Client: My target is a DUF1496 domain-containing protein from Gammaproteobacteria. What is the site like?

Consultant: It is mostly loops, with a few helix and strand residues.

Client: Here is the target: MKIANITFMLIGLSLSFNTYAKEYRGEIQSLGTGSLYGERCEFDSCAVIMVEDSHVGTCGPDSWDFVIRTDTESGKATLSQVLTAYTTGKEVVIGGTGKCDLMSTVESLKYIYFKFK

And the starting nanobody: QVQLVESGGGLVQAGGSLRLSCGASGTTLIADAWGWYRQASGKQRELVASINIRGRKKYADSVKGRFTISRDNAKNTVYLQMNSLKPEDTAVYYCKALEIYGKKEEYYWGQGTQVTVSS

Co-folded model of the target and the binder:
């Protein structure tokens, strides 16, 4: 009889399982590079990013919020954007993958961009 | 071998409070970060709160304002104060620690403690 009501509640709960990771919007607080993070990472070269305290991801606990694979051309370009954002203090938008597949306690970065001038 | 041990779980009525504790046994652990995860029956495990060595705290939206994470560095212990508990908070709660030893990072899990919130 009330199957439709249960279905709506289940559909509502399913919609709360967002298939897209929450975007971070704000400044870069810190950046780490070097062999330490490569050794910690599933690949030879990774960089780690700290953002403002208001961001919570699906991974943790860690001091770092996002990780970038930097042994690829796109990863090196991403690192350049992060460095520029860090040094200028300008806001960025970061999308994470929602997954902890490069480092078990750090969310993998999917994309970063500056806001429109 | 580092073993994390949770305590403080149990049965509580909705609206009640519980305080979870987690600490290492068998050896000294100086954790650089602590986290609390929970896993309800049939659900994926989720991070509910974390705290780093400088005291930076993070909370899942579902528990923000109700749960408080804290740490006692002298005792190498992390706590989760859970207020205004709801039946939806029923889960096994796990602590997780990140330890940086030299230039090597290691992660540890507890075995979990059951929290049951009755209506």
């Amino acid at each position: 009889m009330k199957i439709a009501n249960i279905t709506f509640m289940l559909i509502g709960l399913s919609l709360s399982f967002n298939t897209y990771a929450k975007e971070y919007r704000g400044e870069i607080q810190s950046l780490g590079t070097g062999s330490l993070y490569g050794e910690r990472c599933e690949f030879d070269s990774c960089a780690v990013i700290m953002v403002e305290d208001s961001h919570v991801g699906t991974c943790g606990p860690d001091s770092w919020d996002f990780v970038i694979r930097t042994d690829t051309e796109s990863g090196k370009a991403t690192l350049s954007q992060v460095l520029t954002a860090y040094t200028t203090g300008k806001e960025v938008v970061i999308g994470g993958t929602g997954k902890c597949d490069l480092m078990s306690t750090v969310e993998s970065l999917k994309y970063i961009y500056f806001k429109f001038k | 071998q580092v073993q994390l041990v949770e305590s403080g779980g149990g049965l509580v009525q909705a609206g009640g409070s519980l305080r979870l504790s987690c600490g290492a046994s068998g050896t000294t652990l100086i954790a650089d970060a602590w986290g609390w995860y929970r896993q309800a029956s049939g659900k994926q495990r989720e991070l509910v709160a974390s705290i780093n060595i400088r005291g930076r705290k993070k909370y899942a939206d579902s528990v923000k304002g109700r749960f408080t994470i804290s740490r006692d560095n002298a005792k190498n212990t992390v706590y989760l104060q859970m207020n205004s508990l709801k039946p939806e908070d029923t889960a096994v709660y796990y602590c997780k620690a990140l330890e940086i030893y030299g230039k090597k990072e290691e992660y540890y899990w507890g075995q979990g403690t059951q929290v049951t919130v009755s209506s």

Consultant: Structures and outcomes here are computed, so any gain, loss or preservation of binding is a prediction, not a measurement. Numbering is sequential along each chain. Every substitution is in the binder, and each mutant is compared with the parent, the best design so far.

Client: What does Lys96Phe do?

Consultant: It is predicted to be harmless, with no gain either. An aromatic ring replaces a positive charge in CDR3, but neither version has a reliable placement on the target. The parent stays.

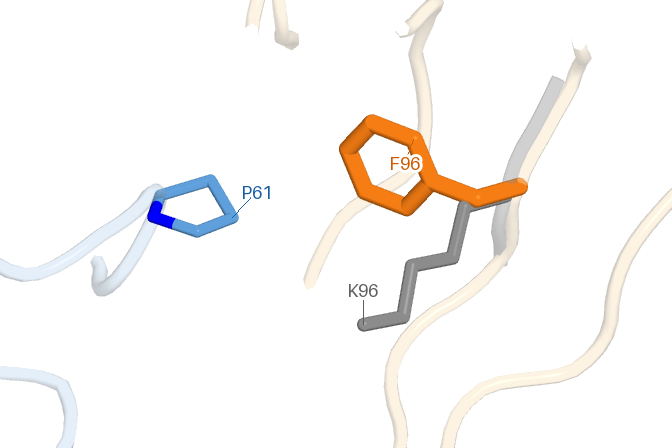
Lys96Phe near target Pro61, the old binder overlaid on the new pose, with the old side chain gray, the new orange and target residues blue. In every panel, a dashed line is a polar contact in that particular model; the text goes by what most predictions agree on, which may be fewer bonds.

Client: And Gly35Val + Arg54Val + Lys58Asn?

Consultant: That set is predicted to be harmful. CDR1 gains bulk and CDR2 loses two positive charges, but without a trustworthy pose, contacts cannot explain it.

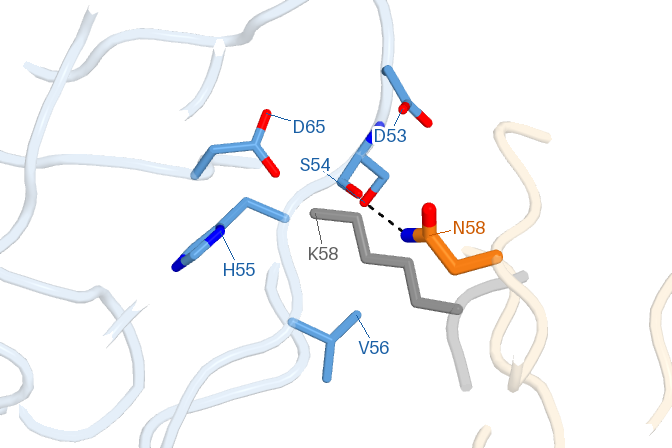
Lys58Asn with target Ser54, His55, Val56 and Asp65.

Client: How about Ser50Asn + Tyr59Ser + Leu98Phe?

Consultant: The prediction is harmful. CDR2 gains an amide and loses a ring, CDR3 gains a ring, and the binding mode remains unresolved.

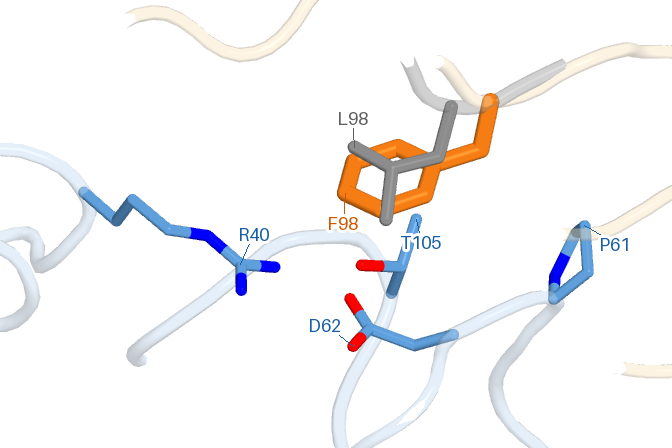
Leu98Phe with target Arg40, Pro61, Asp62 and Thr105.

Client: Leu98Thr + Tyr107Arg?

Consultant: Expect it to be harmful. Both substitutions make CDR3 more polar, though no dependable structure shows what they meet.

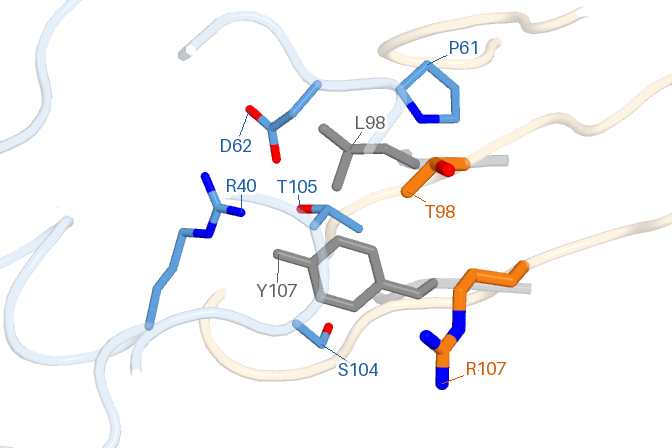
Leu98Thr + Tyr107Arg with target Arg40, Asp62, Ser104 and Thr105.

Client: What about Ala33Val + Gly35Asn?

Consultant: This pair is computed to be harmful. Two small CDR1 residues grow, so crowding is possible, but the placement is too uncertain to tell.

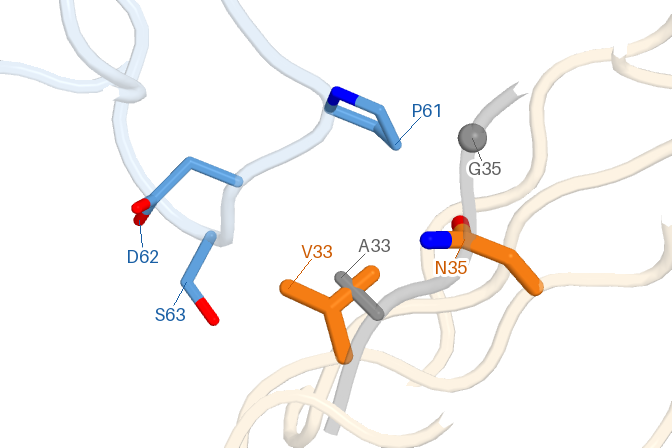
Ala33Val + Gly35Asn with target Pro61, Asp62 and Ser63.

Client: Tyr59Glu + Tyr107Trp?

Consultant: It is predicted to be harmful. An acid replaces a CDR2 aromatic and a CDR3 ring enlarges, with no credible contacts to interpret.

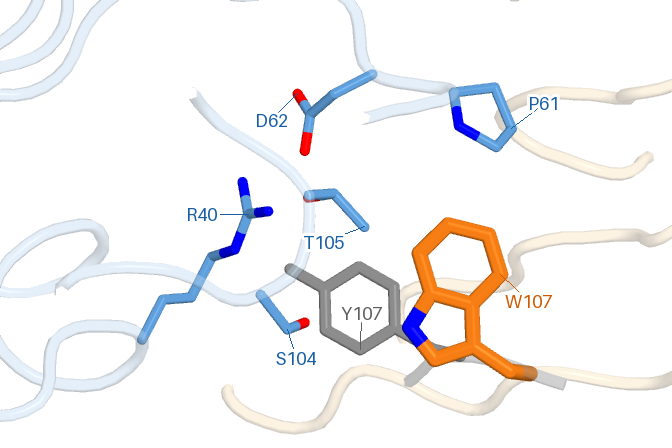
Tyr107Trp with target Arg40, Ser104 and Thr105.

Client: How does Asn52Tyr + Arg56Gly fare?

Consultant: Harmful, by prediction. CDR2 gains a bulky ring and trades a charge for flexibility. The pose stays unsettled, and the starting design is still the parent.

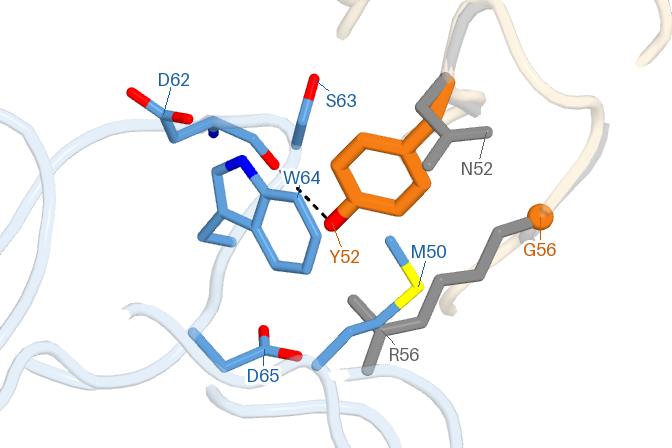
Asn52Tyr + Arg56Gly near target Met50, Ser63 and Asp65, the old binder overlaid on the new pose.

Client: And Asn52Asp + Lys57Arg + Glu105Asp?

Consultant: This mutant is predicted to be helpful and becomes the parent. A credible pose emerges, with CDR2's Asp52 resting against target Ser63. Binder Arg57 in CDR2 and Asp105 in CDR3 preserve their positions' charges and make no consistent target contact. No single substitution can take the credit.

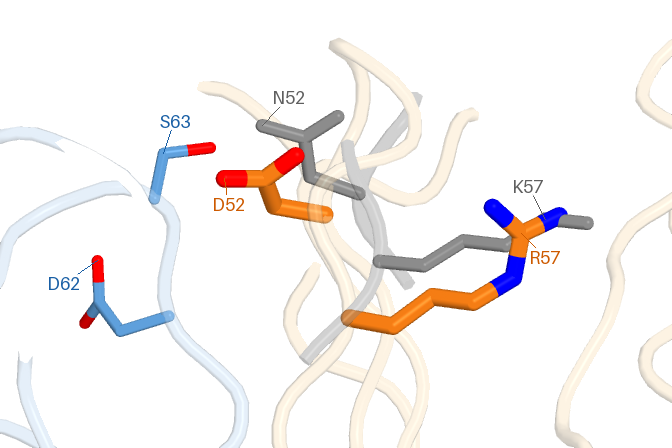
Asn52Asp + Lys57Arg with target Asp62 and Ser63.

Client: What happens with Lys58Arg?

Consultant: It is modelled as harmful, so lysine stays. Both residues form a salt bridge from CDR2 to target Asp65, leaving the difference unexplained. Perhaps arginine's broader tip fits less well despite having the same charge.

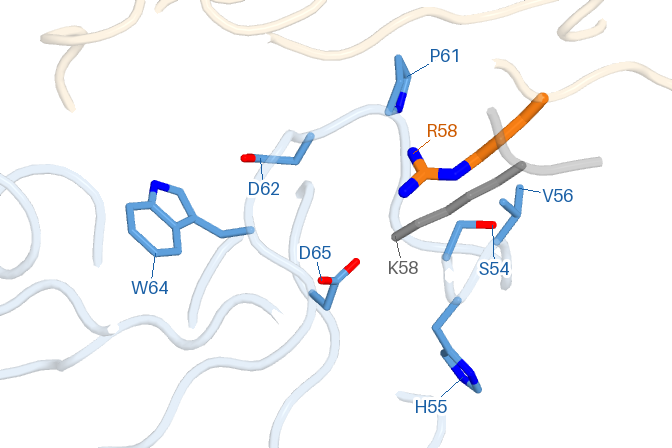
Lys58Arg with target Ser54, His55, Trp64 and Asp65.

Client: Gly35Phe + Arg54Val + Tyr107Leu?

Consultant: Together they are predicted to be very harmful. In the parent, Gly35 grazes target Pro61, Arg54 leans on target Met50 and Tyr107 brushes target Ser104. The mutant has no reliable placement, and this result alone cannot say which substitution is responsible.

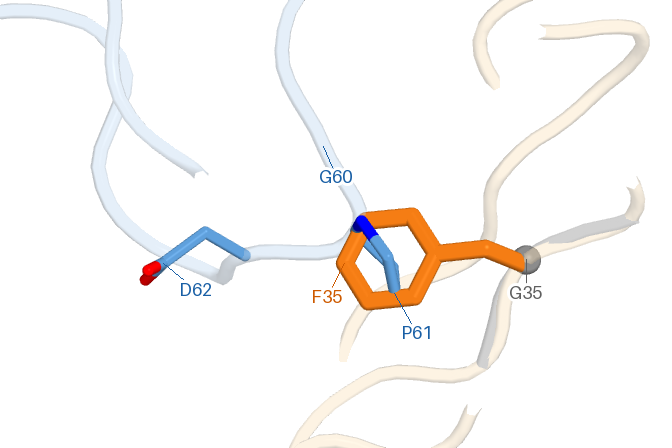
Gly35Phe near target Gly60, Pro61 and Asp62, the mutant overlaid on the parent's pose.

Client: What about Gly35Ser?

Consultant: The computed effect is harmful. Serine skims target Pro61 as glycine does, but contacts shift elsewhere. Binder Tyr37 loses its hydrogen bond to the target Gly60 backbone, binder Lys58 its salt bridge to target Asp65, and binder Lys96 its packing against target Pro61. New contacts from binder Asp32 and Ile53 to target Ser63, and from binder Arg54 to the target Val51 backbone, apparently don't compensate. Even a small side chain here may nudge the binder out of position.

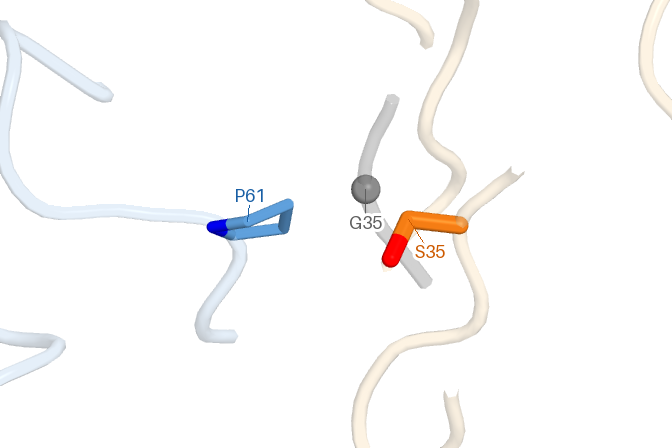
Gly35Ser with target Pro61.

Client: Lys58Val + Leu98Tyr + Lys104Tyr?

Consultant: That is predicted to be severely harmful, and the pose becomes uncertain. The parent's Lys58 pairs with target Asp65, its Leu98 lies against target Asp62, and its Lys104 in CDR3 touches target Arg40 while pairing with target Glu42. Neutral replacements cannot keep those salt bridges, a plausible cost, though the bulkier Tyr98 may contribute.

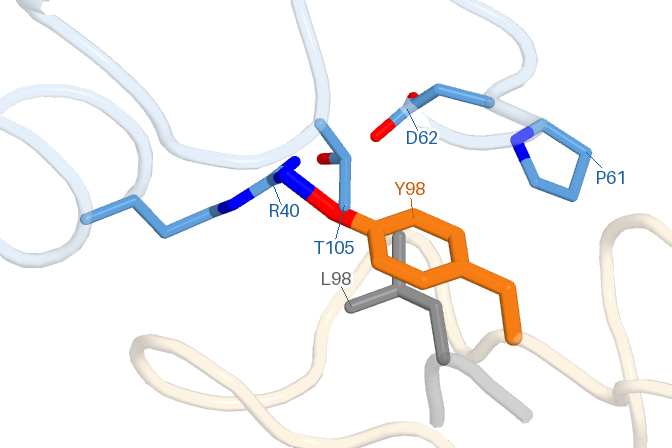
Leu98Tyr with target Arg40, Pro61, Asp62 and Thr105.

Client: And Gly35Phe alone?

Consultant: By itself it is predicted to be very harmful. Glycine's light touch on target Pro61 gives way to an unresolved pose, suggesting there is no room for a ring. This substitution could account for the earlier triple mutant containing it.

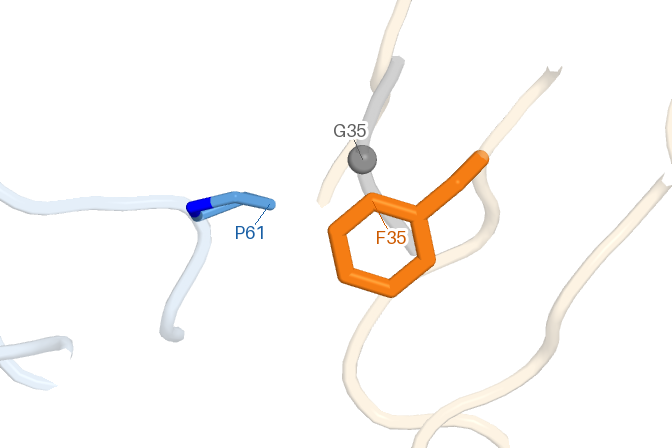
Gly35Phe with target Pro61.

Client: How about Asp52Ser + Lys103Gly?

Consultant: The pair is predicted to be helpful and is carried forward. Ser52 keeps the contact with target Ser63 while removing a negative charge near an acidic loop. Gly103 in CDR3 brushes target Glu39 and Arg40, as lysine does, plus Leu36. Binder Leu47 now meets target Val56 and Gly60, and binder Lys58 meets target His55. Binder Asp32 loses its hydrogen bonds to target Ser63 but also its close approach to the like-charged target Asp62. Less repulsion and snugger packing may explain the gain, though neither substitution is isolated.

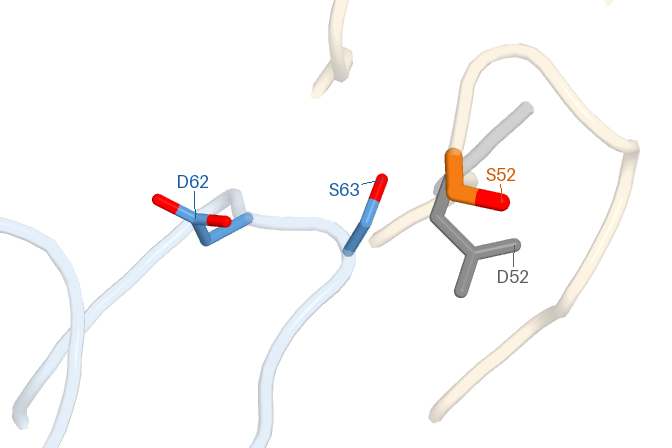
Asp52Ser with target Asp62 and Ser63.

Client: Gly35Lys + Arg56Asn + Tyr107His?

Consultant: The prediction is strongly harmful, with no dependable pose. The parent's Arg56 lies along target Met50, hydrogen-bonds to the target Val51 backbone and pairs with target Asp65; asparagine lacks that reach and charge. Histidine alters a ring contacting target Ser104 and Thr105, and lysine may crowd the space by target Pro61. Any of these could contribute.

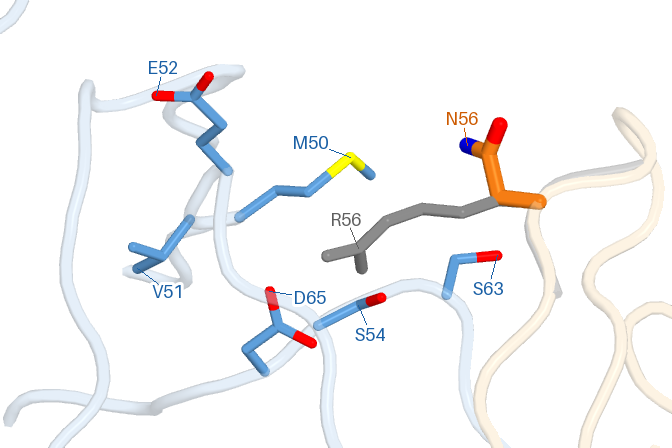
Arg56Asn near target Met50, Val51 and Asp65, the mutant overlaid on the parent's pose.

Client: And Tyr107Leu alone?

Consultant: It is predicted to be helpful, giving a new parent. Tyrosine hydrogen-bonds to target Ser104 and sits against both it and Thr105, whereas leucine keeps only the Thr105 contact. Lost contacts don't explain a gain, but a compact nonpolar side chain may suit threonine's methyl group. Its earlier appearance alongside Gly35Phe shows why a substitution shouldn't be dismissed on a combined result.

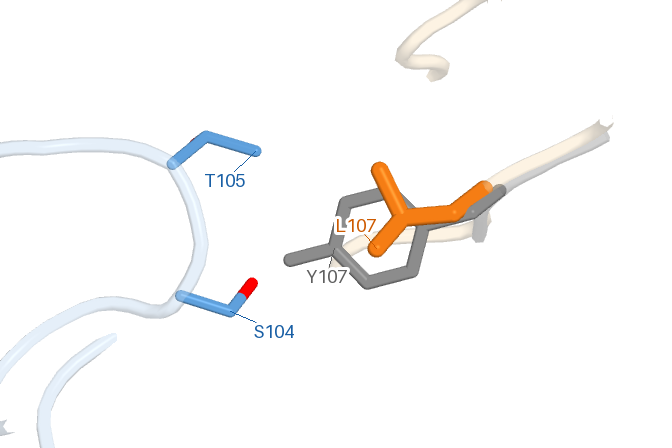
Tyr107Leu with target Ser104 and Thr105.

Client: Leu29Ser + Trp34Met + Glu106Tyr?

Consultant: These are predicted to be harmless but no improvement, so the parent stays. Binder positions 29 in CDR1 and 106 in CDR3 have no lasting target contact before or after, and Met34 in CDR1 only grazes target Pro61, like tryptophan. Binder Tyr37 gains packing against target Gly60, and binder Lys58 a hydrogen bond to the target Asp62 backbone, without evident benefit.

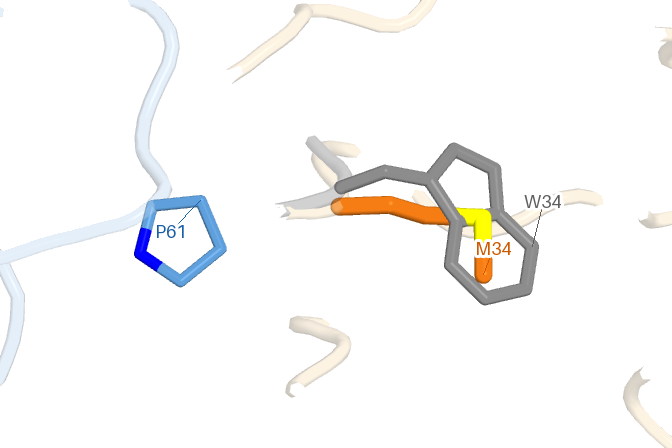
Trp34Met with target Pro61.

Client: Which design is best overall?

Consultant: The one carrying Asn52Ser + Lys57Arg + Lys103Gly + Glu105Asp + Tyr107Leu: QVQLVESGGGLVQAGGSLRLSCGASGTTLIADAWGWYRQASGKQRELVASISIRGRRKYADSVKGRFTISRDNAKNTVYLQMNSLKPEDTAVYYCKALEIYGGKDELYWGQGTQVTVSS

It is predicted to be far better than the start, with moderate confidence in its interface.

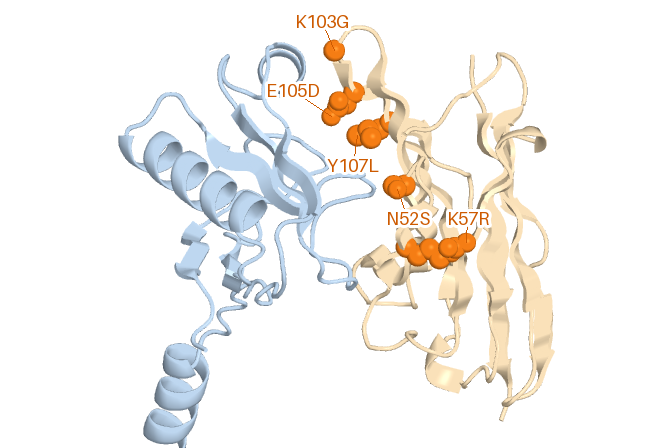
The final complex, target pale blue and binder pale orange, with side chains that differ from the start as orange spheres.

Client: So what does this target want from a binder?

Consultant: The predictions favor a close fit around the target loop from Gly60 to Ser63. Binder Tyr37 and Lys96 hydrogen-bond to the target Gly60 backbone. Binder Ala33, Ser50 and Lys96 surround target Pro61, while binder Leu98 meets target Asp62 and the small Ser52 meets target Ser63.

They also favor complementary charges: binder Arg56 and Lys58 with target Asp65, framework Asp61 with target Lys22, and, in the final model, binder Asp105 with target Arg40. Aliphatic side chains add packing, with binder Leu47 on target Val56, Ile100 on target Arg40 and Leu107 on target Thr105. Binder Tyr59 makes a backbone-to-backbone hydrogen bond with target Val56.

The clearest preferences come from single substitutions in the binder: glycine at 35, lysine over arginine at 58, and leucine over tyrosine at 107. The predictions argue against adding a side chain at 35 and, less certainly because those substitutions come in groups, against removing the positive charges at 56 and 58 or replacing Leu98.